The target is adenosylcobinamide kinase from Bacillales.

Target sequence: MPLVFITGGVRSGKSHFAEQAAIQYYQTQPSTEKRLMYIASGIALDDEMKKRIDRHQADRLAQPMQWITVEAPYNIAPVFETLKDGDVVLWDCVTTWLTNAFYEGYESGAPCLTKPGCLASKLHTVKQAILSLLTKNVTLLVVSNELFDEPPYQSEEVELYRRTLGQFHQWFVVMAQEAFEMNYGILKRWK

Starting minibinder sequence: MTKEEAKKLVKQIAKANGMTEKEFIEYFLEAAEEARKKGYFDPFDQMLYDAFKELYEEDLKDQ

Predicted starting complex, target first:
Amino acid sequence: MPLVFITGGVRSGKSHFAEQAAIQYYQTQPSTEKRLMYIASGIALDDEMKKRIDRHQADRLAQPMQWITVEAPYNIAPVFETLKDGDVVLWDCVTTWLTNAFYEGYESGAPCLTKPGCLASKLHTVKQAILSLLTKNVTLLVVSNELFDEPPYQSEEVELYRRTLGQFHQWFVVMAQEAFEMNYGILKRWK
Amino acid sequence: MTKEEAKKLVKQIAKANGMTEKEFIEYFLEAAEEARKKGYFDPFDQMLYDAFKELYEEDLKDQ
Repeated sequence: MPLVFITGGVRSGKSHFAEQAAIQYYQTQPSTEKRLMYIASGIALDDEMKKRIDRHQADRLAQPMQWITVEAPYNIAPVFETLKDGDVVLWDCVTTWLTNAFYEGYESGAPCLTKPGCLASKLHTVKQAILSLLTKNVTLLVVSNELFDEPPYQSEEVELYRRTLGQFHQWFVVMAQEAFEMNYGILKRWK
Repeated sequence: MTKEEAKKLVKQIAKANGMTEKEFIEYFLEAAEEARKKGYFDPFDQMLYDAFKELYEEDLKDQ
């Protein structure tokens, strides 16, 4: 039951690597009920994210492989719960999901990052859903970003985000069968 | 989490990693202690730690 964790810098080639790895797992899956799925957690709030989503959808139409694309900016656990034996799934990505989780409720003046227990509850729900997949014949590839080295943080919010993301990455490394880091097109295997 | 749920999960993860259940739990508990020292240990991690430690001490450590 492979869980594969892929991290790296922005524009590192990690999305391409993850897509190729997912295709390879899919092609070797013996089940006749297998599916190849892409889960996008990005919200098309900026041009870069929108371009990535549009490119993947266009590649799906032009490629011989038929990806099933699902958008899950907030509620990713219900999508994981629908997965079946033989599925190969690429989740892109943890950092965009975490950003969405932090700021859910912002428009109503009560974002999750300001509520005691809110982030912990969201992490619990997603971690539990992922662990449930490990009992199925499901391959999950998970993409995330390494945060670049920065000068000392200027806000407690940024520091909380970095700490929370780091904890989540550490959890993935422990739980995954394979873990990779990619920077500037150079692949480093952690597991 | 129940002991039975923990057993099933540990068995599945250990198999996926080419480890025995004892090897995986020892790896997990060591990683969890390092995270705790750094203050990077959330309530979900604590739940897993408690369940896996109980399973380890009752069923696995003497193997």

Every structure and binding outcome described here is a computational prediction rather than a measurement.

## F24A

What happens to binding in the F24A mutant? It likely goes down. In the starting design, which serves as the first parent, F24 on binder helix 2 only grazes target V174 and M175, yet with alanine no reliable complex is predicted. The ring may support the binder's own packing. The parent stays.

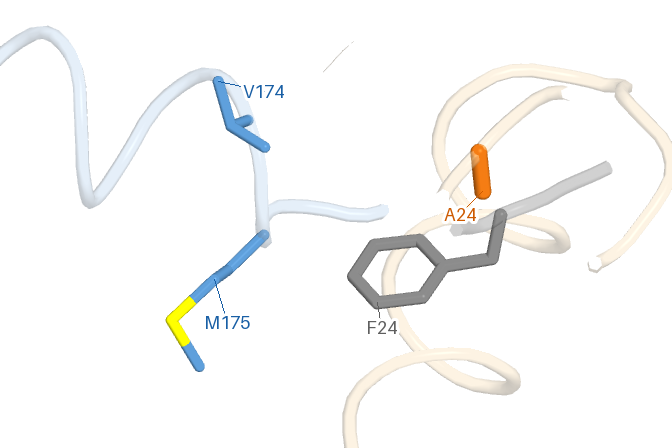
F24A near target V174 and M175, with the old side chain gray, the new one orange and target residues blue. The close-ups each come from a single predicted structure, whose polar contacts are dashed; a bond that most other predictions lack is treated as absent in the text.

## F44E

Does F44E weaken binding? Yes, it is predicted to. F44 on binder helix 3 lies against target H124, K127, Q128, L131 and W171, while the glutamate mutant finds no convincing placement. Burying a charge beside leucine and tryptophan is probably costly, even with a lysine nearby. F44 is kept.

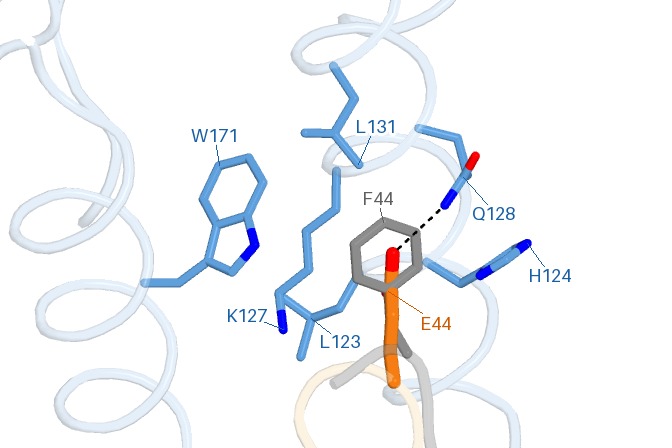
F44E with target H124, K127, Q128, L131 and W171.

## L9I

After L9I, does the binder attach better than before? Yes, it is predicted to attach better. Either side chain at this helix 1 position touches target L131, but the mutant adds contacts from binder A16 to target Q177 and from binder F24 to target V174. Isoleucine branches closer to the backbone, which may subtly reseat the helix. This mutant becomes the parent.

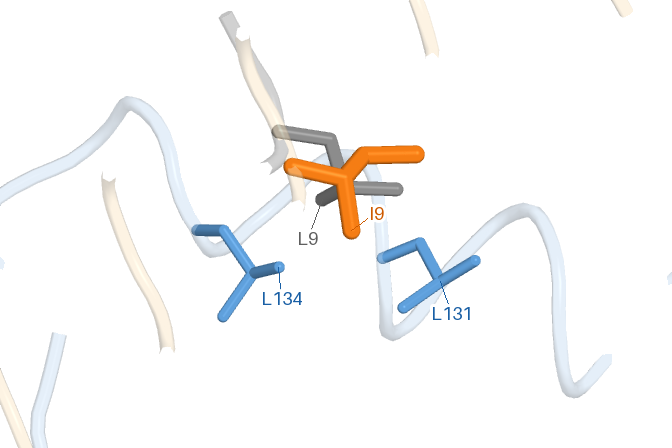
L9I beside target L131 and L134.

## I13M and G39L

What is the expected binding outcome of I13M with G39L? Probably greatly diminished binding. In the parent, I13 on helix 1 meets target L134, and the backbone of loop residue G39 hydrogen-bonds to target Q167. The mutant has no dependable bound structure and is dropped. Methionine may fit poorly, or the loop may need glycine's flexibility; the effects cannot be separated.

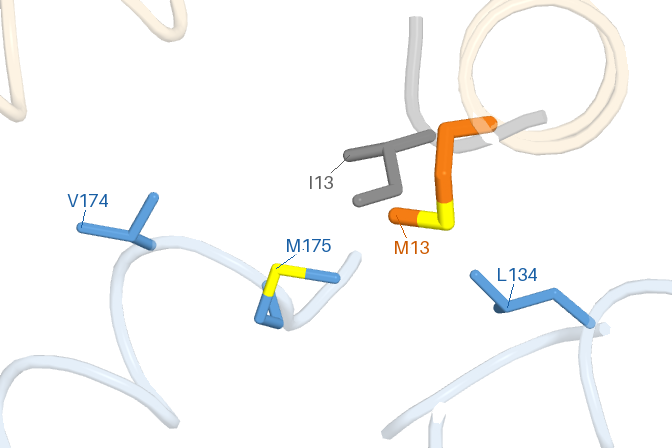
I13M with target L134, V174 and M175.

## Q12F

Would swapping the parent for the Q12F mutant improve our hit? No, it is a large predicted setback. Q12 on binder helix 1 rests against target L134, and with phenylalanine the binder no longer settles reliably on the target. A rigid ring may be too bulky here, despite the hydrophobic neighbor. The parent stays.

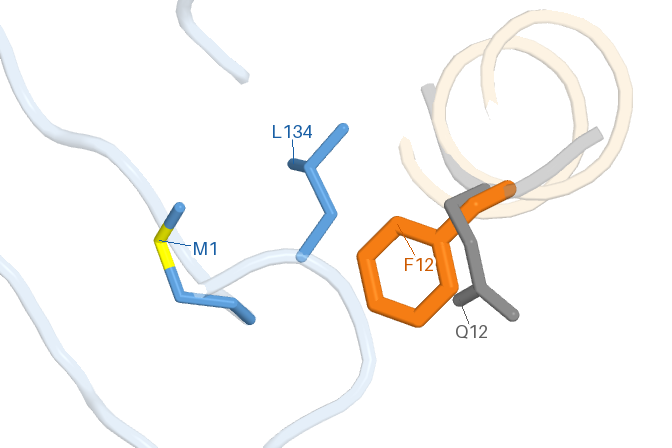
Q12F near target M1 and L134.

## A35W

What happens to binding in the A35W mutant? It likely goes up sharply. Alanine on binder helix 2 scarcely reaches target Q170, whereas tryptophan spreads across target Q167, Q170, W171 and V174 and hydrogen-bonds to Q170. Binder D45 also gains a hydrogen bond to target Q167. The indole, a broad ring with a polar NH, seems well suited to this mixed surface. This mutant becomes the parent.

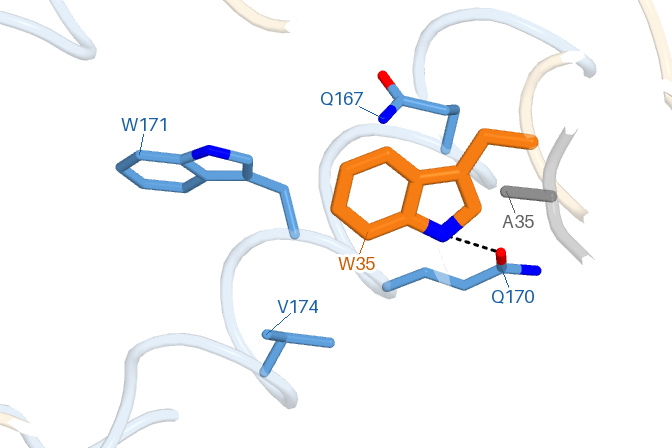
A35W with target Q167, Q170, W171 and V174.

## F44Q

Does F44Q weaken binding? Yes, predicted binding falls steeply. Glutamine retains the ring's contacts with target H124, K127 and L131 and adds hydrogen bonds to H124 and W171, but loses Q128. Binder Q12 and I13 also leave target L134, and binder P43 leaves target A120. The new polar bonds apparently cannot replace aromatic packing, so F44 stays.

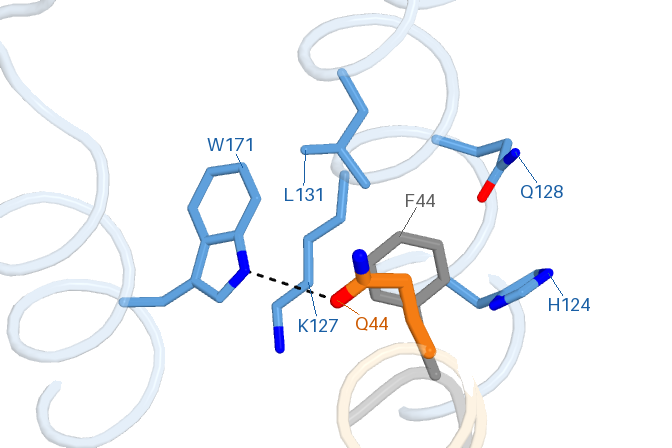
F44Q among target H124, K127, Q128, L131 and W171.

## N17H and W35A

After N17H and W35A, does the binder attach better? No, it is expected to attach far less well. Histidine on binder helix 1 preserves asparagine's hydrogen bonds to target K191 and the A176 backbone. Alanine gives up tryptophan's broad contact, and binder F24 loses target V174. The missing indole is a plausible cause, though this mutant does not isolate it. Neither substitution is kept.

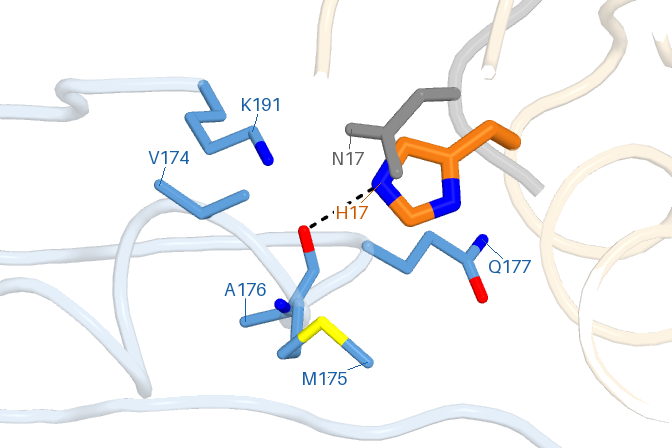
N17H near target A176, Q177 and K191.

## Y27R and F44L

What is the expected outcome of Y27R with F44L? Probably much weaker binding. Y27 on binder helix 2 leans on target V174, while arginine finds no lasting partner. Leucine reaches the same target residues as F44, but binder Q12, W35 and P43 lose packing against target L134, Q170 and A120, respectively. Either aromatic ring could be helping to seat the binder, and both are retained.

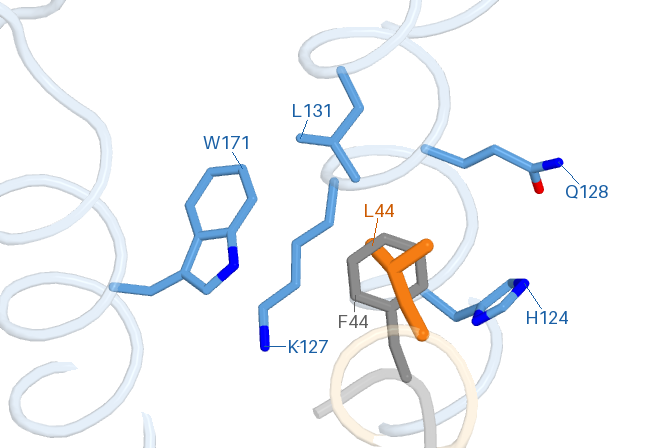
F44L with target H124, K127, Q128 and L131.

## I13L and W35A

Would adopting I13L with W35A improve our hit? No, the prediction is a major setback. Leucine keeps isoleucine's contacts with target L134 and M175, but alanine merely brushes target Q170, vacating the patch tryptophan covers. Binder A16, N17 and F24 also lose contacts with target Q177, A176 and V174, respectively. Both substitutions may contribute, and the parent stays.

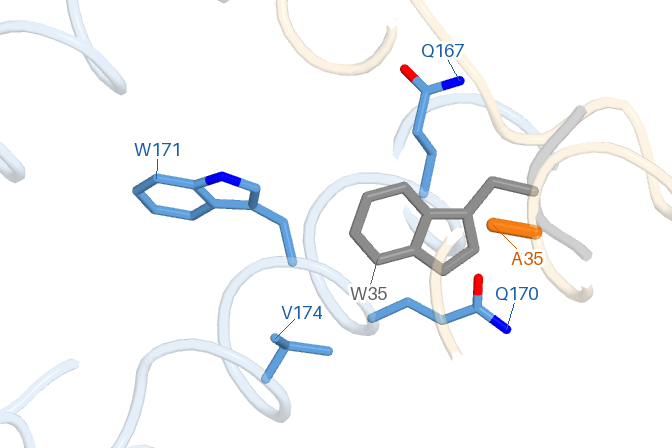
W35A with target Q167, Q170, W171 and V174.

## Q12A and N17Q

What happens to binding with Q12A and N17Q? It likely goes up. Binder position 12 trades target L134 for T135. At position 17, glutamine keeps the hydrogen bonds to target A176 and K191 and adds others to the backbone of V174 and M175, plausibly through its extra reach. Binder I13 loses target M175 and binder A16 loses target Q177, yet the pair comes out ahead and forms the new parent.

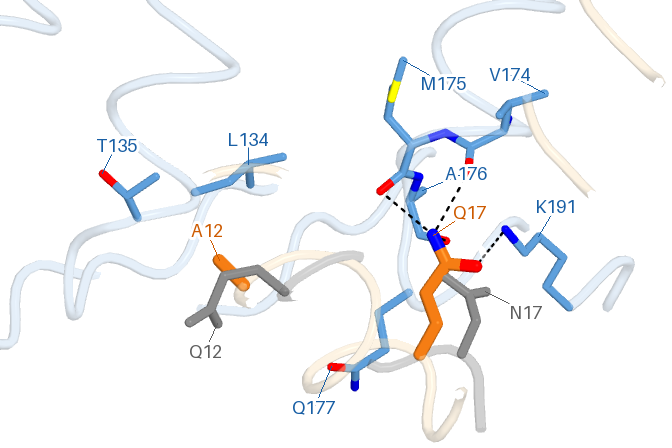
N17Q and Q12A with target L134, T135, V174, M175, A176 and K191.

## W35A

Does W35A alone weaken binding? Yes, according to the prediction. Tryptophan's hydrogen bond to target Q170 and its packing against Q170, W171 and V174 give way to a glancing touch. A new backbone hydrogen bond from binder A31 to target Q170 apparently does not compensate. This isolates the value of W35, which stays.

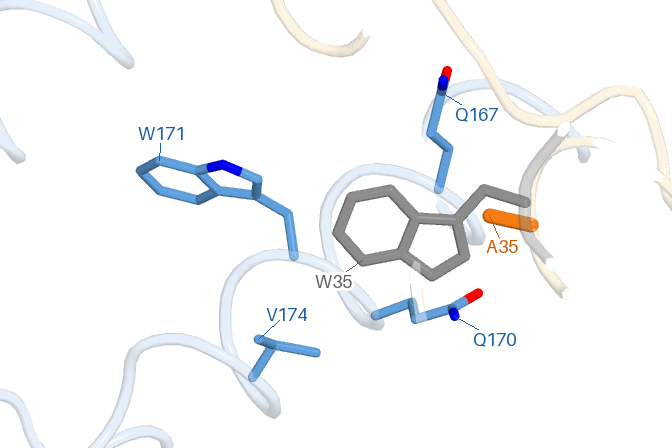
W35A beside target Q170, W171 and V174.

## Y27F and Y40L

After Y27F and Y40L, does the binder attach better? No, it likely attaches less well. Phenylalanine still meets target V174, and leucine in the binder's loop keeps target Q167 while adding R163. Binder F28, however, loses target V174. These contacts do not clearly explain the decline or assign it to either substitution. Both tyrosines stay.

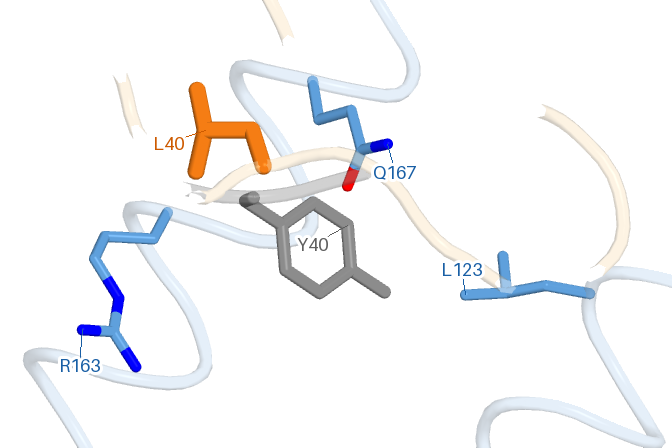
Y40L near target L123, R163 and Q167.

## F24V and F28L

What is the expected outcome of F24V with F28L? Probably severely diminished binding. Both helix 2 positions lose target V174, although L28 still touches target M175. Binder Q17 also loses its hydrogen bonds to the target backbone at V174 and M175. The smaller side chains may let the binder shift, and new contacts elsewhere seem not to make up for it. The parent stays.

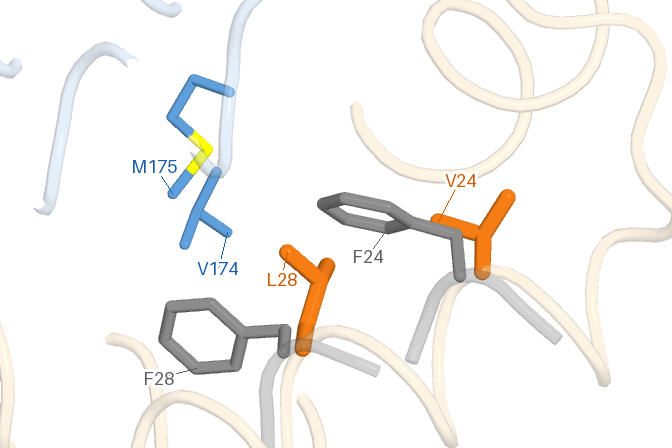
F28L and F24V beside target V174 and M175.

## Q17Y

Would swapping the parent for the Q17Y mutant improve our hit? No, a large setback is predicted. Tyrosine hydrogen-bonds to the target backbone at M175 and Q177, but forfeits glutamine's bonds to V174, A176 and K191. Binder F24 also loses target V174. A bulky phenol probably cannot mimic a flexible amide here, so Q17 is kept.

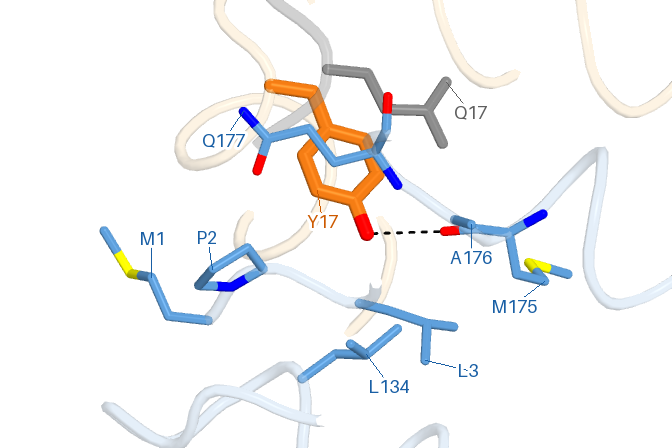
Q17Y with target M175, A176 and Q177.

## Q17N and W35A

What happens to binding with Q17N and W35A? It likely drops a long way. Asparagine no longer reaches the target backbone at V174 and M175, alanine abandons the tryptophan's patch, and binder A12 loses target T135. The decline exceeds that of W35A alone in the same parent, suggesting that glutamine's length matters in its own right. Neither substitution is kept.

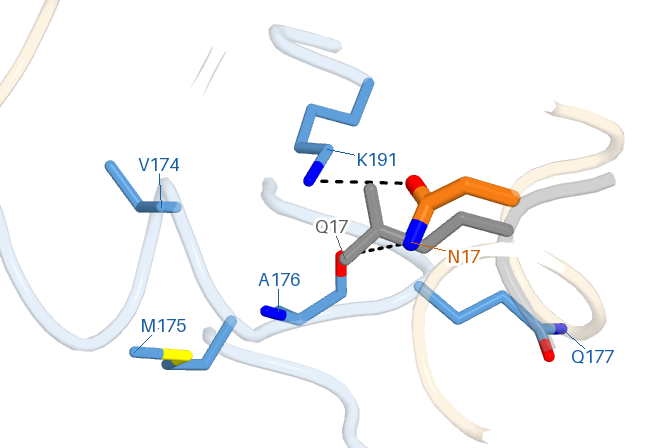
Q17N with target V174, M175, A176 and K191.

## D42I

Does D42I weaken binding? No, predicted binding looks about the same. This binder loop residue exchanges a salt bridge with target K127 for hydrophobic contact with A120 and L123. Binder Y40 gains target L160 and T164, while binder P43 loses target A120. The gains and losses seem to cancel, and the parent stays.

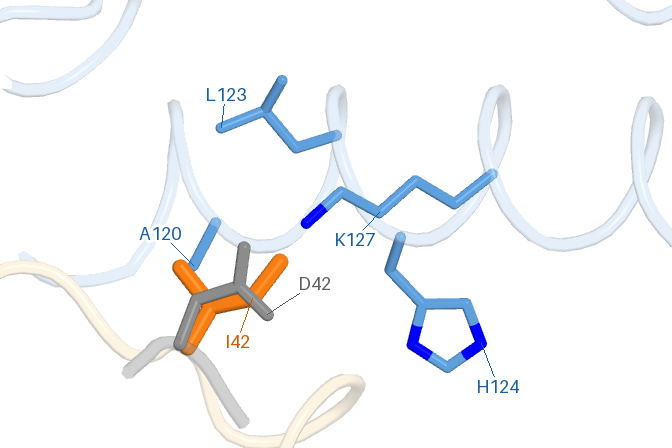
D42I near target A120, L123 and K127.

## What this target wants

The best design carries L9I, Q12A, N17Q and A35W. It has a confidently modelled interface and is predicted to bind far better than the starting design.

Final sequence: MTKEEAKKIVKAIAKAQGMTEKEFIEYFLEAAEEWRKKGYFDPFDQMLYDAFKELYEEDLKDQ

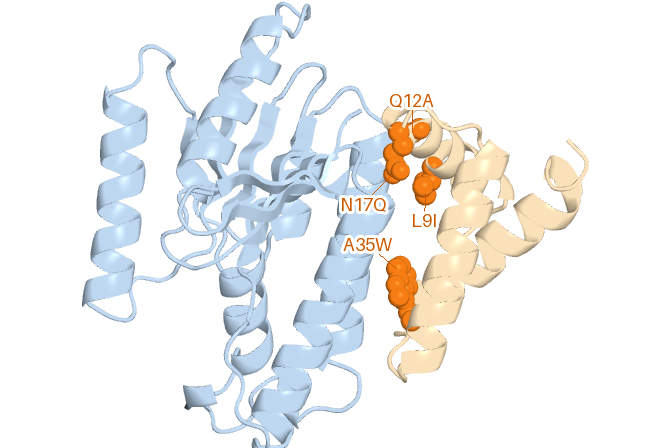
The final complex, with the target pale blue, the binder pale orange and side chains that differ from the start as orange spheres.

The predictions favor aromatic anchors on the binder: tryptophan at 35 against target Q170, W171 and V174, and phenylalanine at 44 against target H124, K127, Q128 and L131. They also favor keeping binder F24, Y27 and F28 around target V174, although Y27 and F28 are tested only in paired substitutions.

On binder helix 1, they favor isoleucine at 9 against target L131, and glutamine at 17 to reach target K191 and the backbone from V174 to A176, accompanied by alanine at 12. Binder position 42 accepts either a salt-bridging aspartate or a hydrophobic isoleucine.

The predictions argue against glutamate or glutamine at binder position 44, bulky aromatic rings at 12 or 17, and alanine at 24 or 35. Added hydrogen bonds appear to help most when the surrounding aromatic packing is preserved.